Side-chain swaps in a nanobody against a Lactococcus nucleotidyltransferase

The target, a Lactococcus nucleotidyltransferase or one domain of it: MTVLTIDEIKEKVKPIAQKYNIPKVYLFGSYARNKPTENSDIDLVIDSSNILDYDILFDIKEELEEELKHHVDIIEFEVLKNNNTAKRKDFNFNVTKEMMGIL

The starting nanobody, which is the binder: DVQLVESGGGLVQAGGSLGLSCAASGTSISEVHFGWYRQAPGKQREMVATSKLFISPAYADSAKGRFTISRDNAKNTVYLQMNSLKPEDTAVYYCNYILGPRLRNPPRYWGQGTQVTVSS

Structure prediction before any mutation:
Amino acid sequence: MTVLTIDEIKEKVKPIAQKYNIPKVYLFGSYARNKPTENSDIDLVIDSSNILDYDILFDIKEELEEELKHHVDIIEFEVLKNNNTAKRKDFNFNVTKEMMGIL
Amino acid sequence: DVQLVESGGGLVQAGGSLGLSCAASGTSISEVHFGWYRQAPGKQREMVATSKLFISPAYADSAKGRFTISRDNAKNTVYLQMNSLKPEDTAVYYCNYILGPRLRNPPRYWGQGTQVTVSS
């Protein structure tokens, strides 16, 4: 596997996001911090407000992994609002602070 | 280990109402999204209602205005209230969930479900 550029990630993500009517996608993790390695996951936050069936989220993940040739982690944007524990609050703050829009 | 047990199904005449329950154990329902699904004989399973955290519930077009999803955190239970039932609502109804803040290939398990039969 190779390290992708952010522009390559945008180019590959956009047609899949359009197929599933996903209006917004954000990058976080090592790619957003500009410190990816060849084995880094591609970490995404997606706006899944238009997705009614949760099985579709796993279809999206599979298509993204096939197109990007990397393991993809997906967080739904609305999950970042759930701050019911100190650990979840810290996680959500860090993701929100570093995430960058790619769609 | 998370377990979900559906109940409340039965036989009801068209125009009637029925309340379904989904009792969860092994996770707090306040931390997960839930969906109600149904599968009629010879058809694919379809989503009926979704209860996402921090967002208003969403419904399939066939359920809008008739079905209401809700939660009771104290009982760790999710409900589906079904009103104005029609024969085409006849199906086995299932609940399911998505764990955690990341979609990291959680296994999707389907239980036995609860049968709803609507007679004309």
């Amino acid at each position: 596997m190779t390290v992708l550029t952010i522009d390559e990630i945008k180019e590959k993500v956009k047609p899949i996001a359009q197929k599933y009517n996903i209006p917004k996608v954000y990058l976080f993790g090592s790619y957003a911090r500009n410190k990816p390695t060849e084995n880094s996951d591609i970490d995404l936050v997606i706006d899944s407000s238009n997705i009614l069936d949760y099985d579709i989220l796993f279809d999206i993940k599979e298509e993204l992994e096939e197109e990007l040739k990397h393991h993809v982690d997906i967080i739904e944007f609305e999950v970042l609002k759930n701050n019911n524990t100190a650990k979840r609050k810290d996680f959500n703050f860090n993701v929100t602070k570093e995430m960058m829009g790619i769609l | 280990d998370v377990q979900l047990v559906e109940s409340g199904g039965g036989l009801v005449q068209a125009g009637g109402s029925l309340g379904l329950s989904c009792a969860a154990s092994g996770t707090s329902i306040s931390e997960v999204h839930f969906g109600w699904y149904r599968q009629a004989p010879g058809k694919q399973r379809e989503m009926v209602a979704t209860s996402k955290l921090f967002i208003s519930p969403a419904y399939a077009d066939s359920a809008k205005g008739r079905f209401t999803i809700s939660r009771d955190n104290a009982k760790n239970t999710v409900y589906l209230q079904m009103n104005s039932l029609k024969p085409e609502d006849t199906a086995v109804y299932y609940c399911n969930y998505i764990l955690g803040p990341r979609l990291r290939n959680p296994p999707r398990y389907w239980g036995q479900g609860t049968q709803v039969t609507v007679s004309s």

The site on the target includes a helical stretch running from Tyr54 through Asp55 and Phe58 to Lys61, a strand from Asp73 to Glu76, and a mostly helical region from Glu78 to Asn92. Numbering is sequential along each chain and follows no antibody scheme. All structures and binding effects here are computed, not measured, and may be mistaken. Each candidate is made from the best design so far, the incumbent, and compared with it.

The first candidate is K52L, in CDR2. The starting binder cannot be placed reliably on the target, so Lys52 has no known partners. What K52L is predicted to do to binding is weaken it. The candidate has no reliable placement either, leaving no contacts to explain the result.

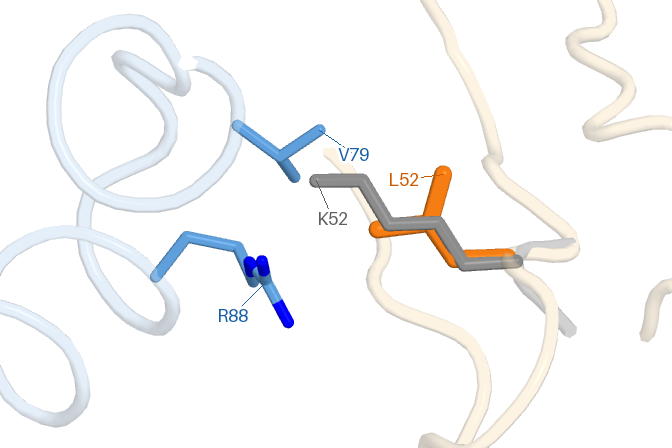
K52L near target Val79 and Arg88, with the old binder overlaid on the new pose, the old side chain gray, the new one orange and target residues blue. The close-ups each come from a single predicted structure, whose polar contacts are dashed; a bond that most other predictions lack is treated as absent in the text.

P106I+R108I replaces a proline and an arginine in CDR3, neither with assignable contacts. In the model, the pair appears to impair binding. The pose stays uncertain, so the loss cannot be traced to either the proline's rigidity or the arginine's charge.

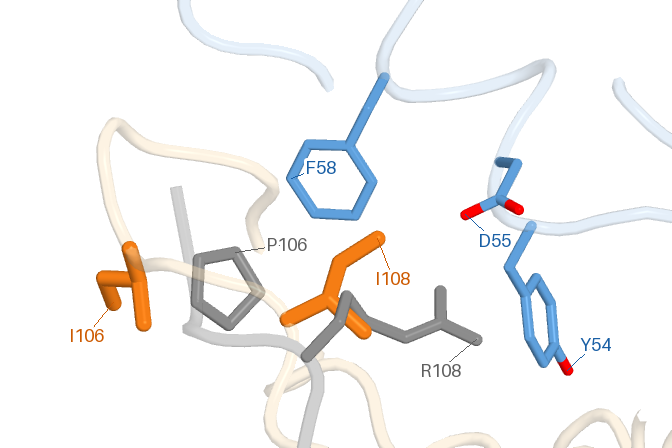
P106I+R108I with target Tyr54, Asp55 and Phe58.

H33L+L103W+R104Y changes CDR1 and CDR3 together, again at residues whose partners are unknown. This binder is expected to bind less avidly than the incumbent. The added leucine and aromatic rings offer nonpolar surface, but no dependable docking emerges.

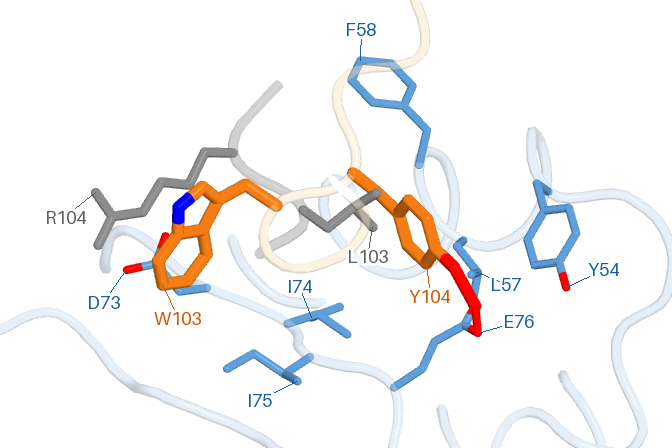
L103W+R104Y with target Tyr54, Leu57, Phe58 and Asp73 through Glu76.

S51G+F54Y+L103I removes a side chain and adds a hydroxyl in CDR2, and reshapes a leucine in CDR3. None of the old residues has established contacts. The predicted effect on binding is to weaken it. The position on the target is still unresolved, and no reason can be read from it.

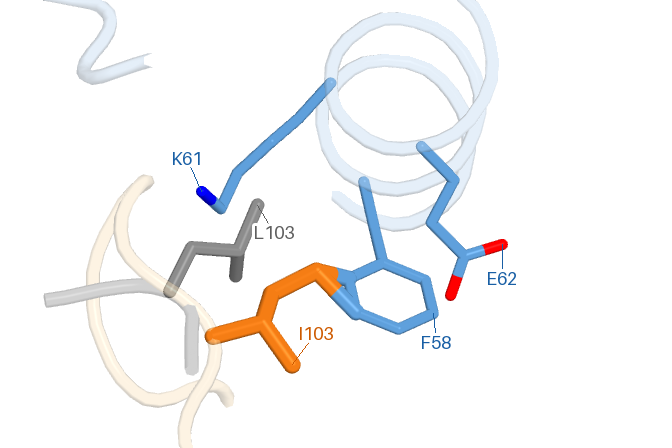
L103I near target Phe58, Lys61 and Glu62, with the old binder overlaid on the new pose.

S30A+F54G+P106V puts one swap in each CDR, likewise without known contacts to go on. The combination appears, computationally, to impair binding. Losing a ring and a proline could loosen the loops, but with no trustworthy pose that is only a guess.

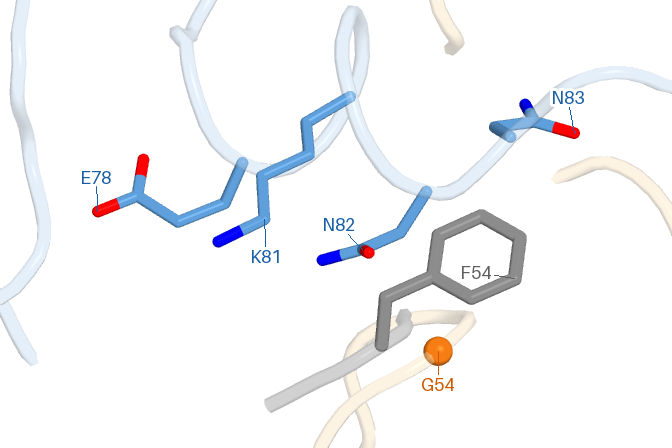
F54G with target Glu78, Lys81, Asn82 and Asn83.

T50I+K52I+F54Y works entirely within CDR2, whose partners remain undefined. By prediction, this binder should hold the target less avidly than the incumbent. It too fails to settle on a site, so the starting sequence stays in place.

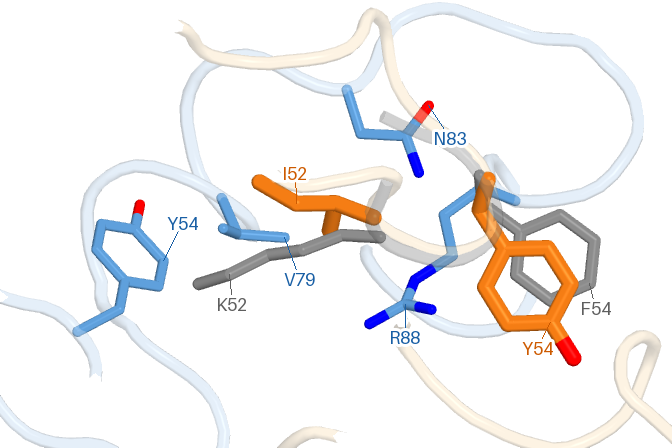
K52I+F54Y near target Tyr54, Val79, Asn83 and Arg88, with the old binder overlaid on the new pose.

G100V+P101Y+L103I replaces a glycine, a proline and a leucine in CDR3, all without assigned contacts. What these swaps do to predicted binding is strengthen it, and the candidate becomes the incumbent.

There is now an interface to read. Binder Val100 rests on target Val79. Binder Tyr101 lies among target Val79, Asn83, Arg88, Phe91 and Asn92, and hydrogen bonds to Asn92. Binder Ile103 meets target Leu57, Phe58 and Ile74, with a backbone-to-backbone hydrogen bond to Ile74. Tyrosine is a plausible anchor here, since its ring can bury nonpolar surface while its hydroxyl suits polar neighbors. Still, the three swaps share the credit, and L103I has already appeared in a losing combination.

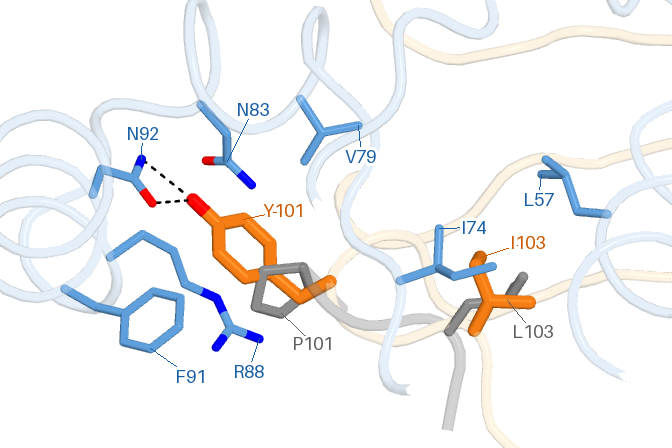
P101Y+L103I with target Leu57, Ile74, Val79, Asn83, Arg88, Phe91 and Asn92.

I103Y+R108Y puts two more rings in CDR3. Binder Ile103 has the contacts just described, while Arg108 forms a salt bridge with target Asp55 and leans on Phe58. The modelled pair appears to impair binding severely. The binder can no longer be placed with confidence. A ring may be too bulky at 103, or the lost charge at 108 may be the problem, and this candidate cannot separate the two.

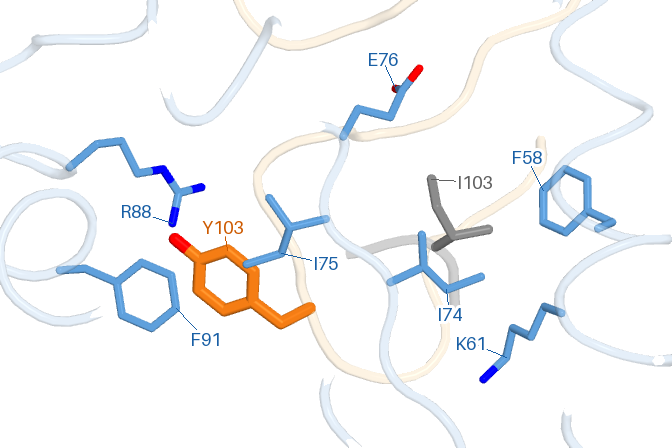
I103Y overlaid on the earlier design's pose, near target Phe58, Lys61, Ile74 through Glu76, Arg88 and Phe91.

I98Y changes a single CDR3 residue, an isoleucine that touches target Tyr54 and Phe58. The binder with I98Y is expected to bind more avidly than the incumbent, and it takes over.

Binder Tyr98 keeps both partners and also reaches target Leu57, so the larger ring probably covers this nonpolar helix face more fully. Its neighbors adjust. Binder Ile103 gives up target Leu57 and Ile74, backbone hydrogen bond included, and meets Asp73 instead. Binder Lys52 gains contact with target Leu52, and binder Arg108 sits closer against target Asp55. That backbone bond was evidently dispensable.

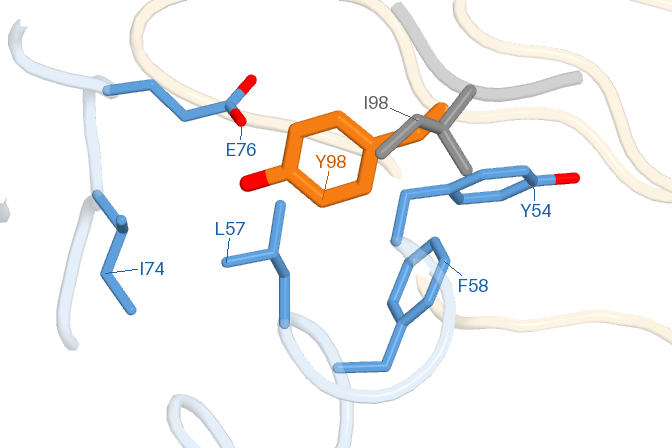
I98Y with target Tyr54, Leu57, Phe58, Ile74 and Glu76.

Y97I+R104Y+R108S alters three CDR3 residues. Binder Tyr97 has a backbone hydrogen bond to target Tyr54, and Arg104 pairs with target Asp41 and Asp73. Binder Arg108 forms salt bridges with target Asp55, Asp59 and Glu62, hydrogen bonds to the Asp55 backbone and lies against Phe58. What the swaps are predicted to do to binding is weaken it greatly.

Binder Ile97 only grazes target Tyr54, Ser108 only grazes Asp55, and Tyr104 finds no lasting partner. Binder Tyr37 and Lys52 also lose contacts. Removing two arginines from an acidic surface is the likeliest cause, though the swap at 97 may contribute.

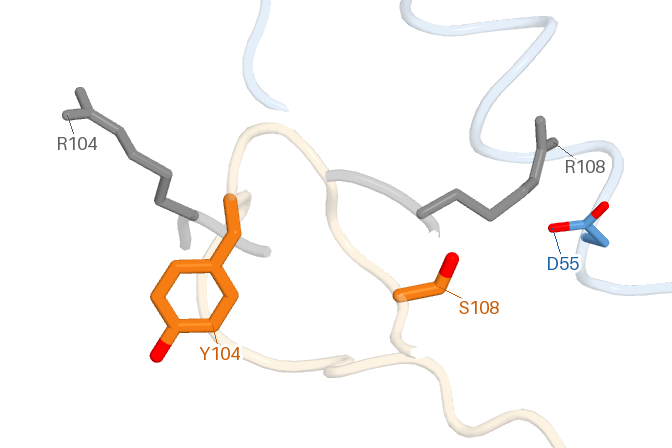
R104Y+R108S near target Asp55, with the old binder overlaid on the new pose.

F54I+Y97H replaces binder Phe54, which lies against target Val79 and Asn82, and binder Tyr97, with its backbone bond to target Tyr54. In the prediction, the pair appears to impair binding sharply.

Binder Ile54 touches target Lys81 and Asn82 but misses Val79, and His97 makes no persistent contact. Despite small gains elsewhere, binder Gly35 and Tyr37 let go of target Tyr54, and His33 leaves target Glu76. Histidine has the same backbone as tyrosine, so these losses suggest a shift in how the binder sits.

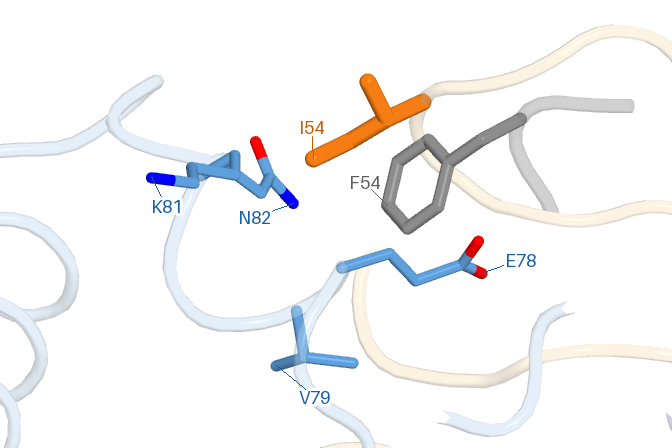
F54I with target Glu78, Val79, Lys81 and Asn82.

I55Q+A58S makes two CDR2 positions more polar. Binder Ile55 just brushes target Leu52, and binder Ala58 rests on it. This binder should, by the calculation, bind more avidly than the incumbent, and both swaps are carried forward.

Binder Ser58 keeps target Leu52, while Gln55 only skims target Ser49 and Glu78. Further off, binder Tyr101 gains a hydrogen bond to target Asn83. Polar residues may suit this edge of the interface, but the local contacts do little to explain the gain.

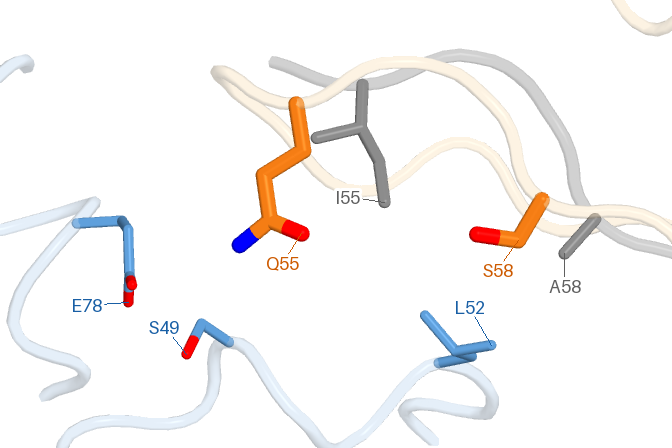
I55Q+A58S with target Ser49, Leu52 and Glu78.

Y97R+Y98L+Y101N replaces three CDR3 tyrosines. Binder Tyr97 has its backbone bond to target Tyr54, Tyr98 covers target Tyr54, Leu57 and Phe58, and Tyr101 spans the patch from target Val79 to Asn92. The computed effect on binding is to weaken it greatly.

Binder Arg97 has no stable partner, whereas Leu98 reaches the same residues as the ring did. Asn101 retains target Val79 and makes a backbone hydrogen bond to Arg88, but loses Asn83, Phe91 and Asn92. Binder Glu31 also loses its salt bridge to target Arg88. Asparagine looks too small for this patch, although it cannot be blamed alone.

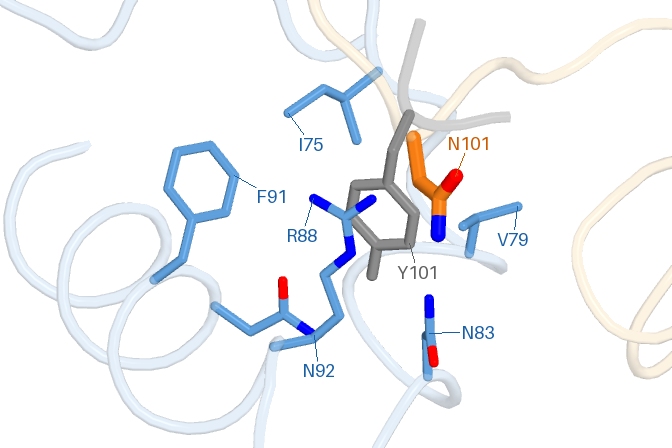
Y101N with target Ile75, Val79, Asn83, Arg88, Phe91 and Asn92.

R108I changes only binder Arg108, which pairs with target Asp55 and Asp59, hydrogen bonds to the Asp55 backbone and lies along Phe58. In the model, R108I appears to impair binding severely.

Binder Ile108 still touches target Phe58, but the polar links are gone. Binder Tyr97 loses its bond to target Tyr54 and Tyr98 slips off Phe58, which new contacts from binder Asn96 and Pro107 do not offset. This single swap suggests that nonpolar contact at 108 is not enough. Arginine offers both a long stem for the ring and a charge for the aspartates, which also fits the losses with tyrosine and serine here.

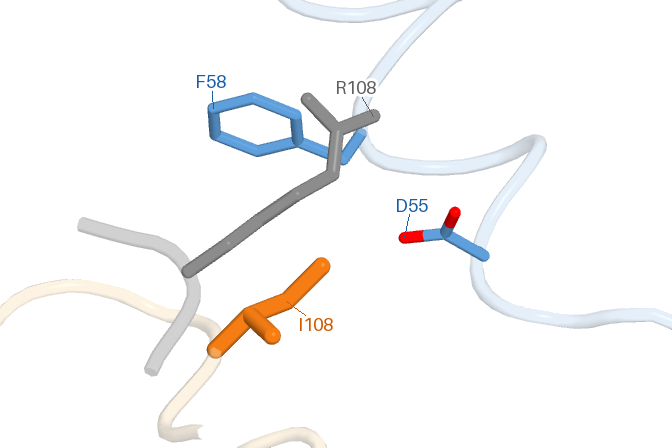
R108I near target Asp55 and Phe58, with the old binder overlaid on the new pose.

G35L+N96L changes binder Gly35 in CDR1 and Asn96 in CDR3, each of which has a backbone hydrogen bond to target Tyr54. This binder is expected to bind far less avidly than the incumbent.

Binder Leu35 now presses on target Tyr54, while Leu96 has no consistent contact. Both hydrogen bonds disappear, and binder Thr50 and Tyr97 lose that tyrosine too. A new salt bridge from binder Arg45 to target Asp55 is no rescue. The likely reading is that leucine fills the space that lets target Tyr54 reach the binder's backbone.

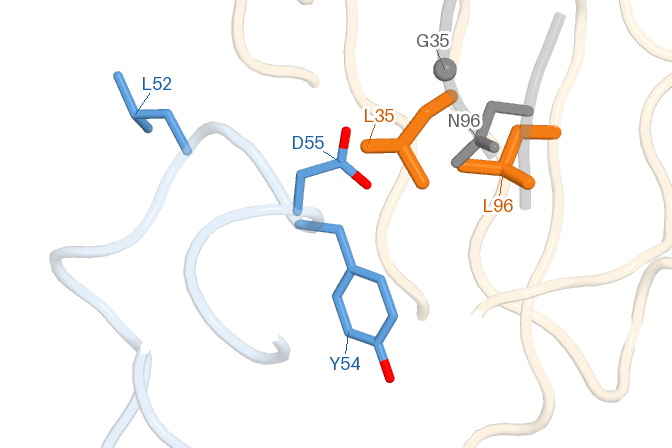
G35L+N96L with target Leu52, Tyr54 and Asp55.

F54G+I103L+R104N involves binder Phe54, against target Val79, Asn82 and Asn83, binder Ile103, beside target Asp73, and binder Arg104, now hydrogen bonded to target His71. What the swaps do to modelled binding is weaken it.

Binder Leu103 actually reaches more, touching target Phe28, Asp73, Ile75 and Phe91. But Gly54 has no side chain to offer, Asn104 only brushes its neighbors, and binder Tyr101 loses target Asn83. The losses at 54 and 104 probably outweigh any gain at 103.

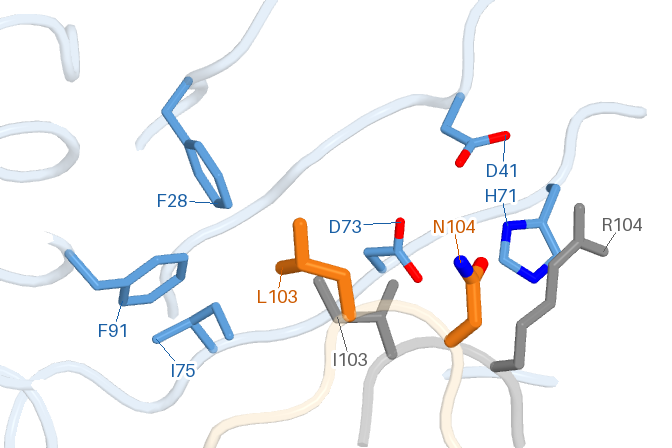
I103L+R104N with target Phe28, Asp41, His71, Asp73, Ile75 and Phe91.

F34A+F54Y+N105T changes binder Phe34, which hardly meets target Tyr54, binder Phe54, with the partners just listed, and binder Asn105, which touches target Lys61. In the prediction, the combination appears to improve binding greatly, and it becomes the incumbent.

Binder Tyr54 keeps target Val79, Asn82 and Asn83 and adds a hydrogen bond to Asn83, while binder Tyr101 gives up its own bond there. Ala34 remains marginal and Thr105 loses contact. Binder Asn96, Ile103 and Pro107 gain contact with target Tyr54, Phe91 and Phe58 respectively, though binder Lys52 loses a salt bridge to target Glu76 and Tyr97 loses its backbone bond. The new hydroxyl is an attractive explanation, but F54Y is never tested alone and appears in two early losing candidates. The other swaps may help by changing how the loops sit.

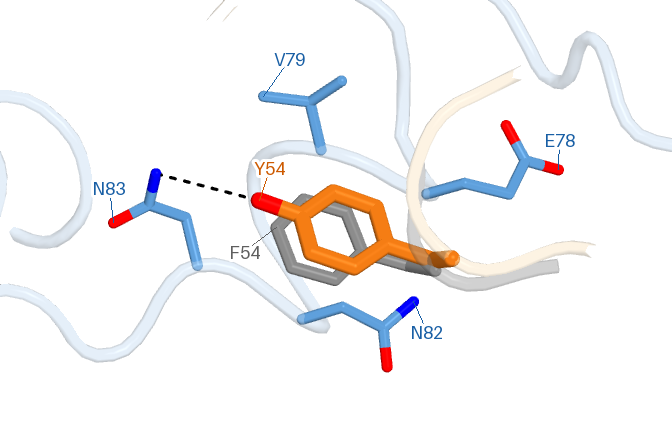
F54Y with target Glu78, Val79, Asn82 and Asn83.

The best design overall therefore carries F34A+F54Y+I55Q+A58S+I98Y+G100V+P101Y+L103I+N105T. It has a confidently modelled interface and is predicted to bind far better than the start.

Its sequence: DVQLVESGGGLVQAGGSLGLSCAASGTSISEVHAGWYRQAPGKQREMVATSKLYQSPSYADSAKGRFTISRDNAKNTVYLQMNSLKPEDTAVYYCNYYLVYRIRTPPRYWGQGTQVTVSS

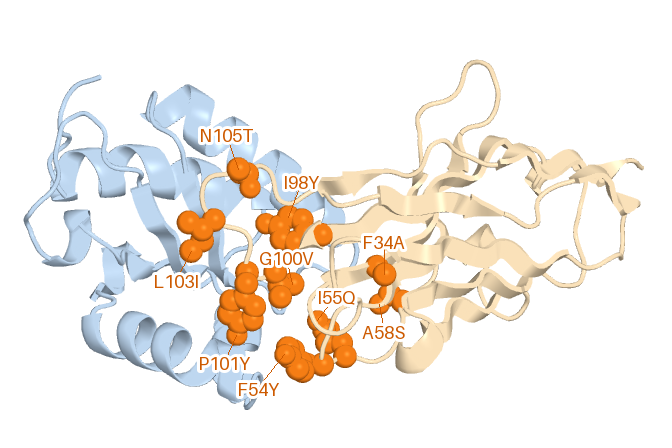
The final complex, with the target pale blue, the binder pale orange and side chains that differ from the start shown as orange spheres.

What the predictions favor against this target is a binder that surrounds target Tyr54 and covers the patches on either side. That tyrosine wants room and backbone hydrogen bonds, supplied by binder Gly35 and Asn96, with His33, Thr50 and Lys52 around it. An aromatic ring at binder 98 suits target Tyr54, Leu57 and Phe58. The best single-swap evidence is for that tyrosine and for arginine at binder 108, facing target Asp55 and Asp59.

On evidence from combined swaps, the region from target Val79 to Asn92 favors tyrosines at binder 54 and 101, which offer both rings and hydrogen bonds, along with compact aliphatic residues at 100 and 103. Binder Glu31 complements target Lys87 and Arg88, and Arg104 is worth keeping near target Asp73.

The predictions argue against removing the charge at binder 108, crowding 35 and 96, or shrinking the rings at 54 and 101. Be wary of a bulky ring at 103, and of replacing Tyr97, since every candidate that does so fares much worse, though always with other swaps alongside.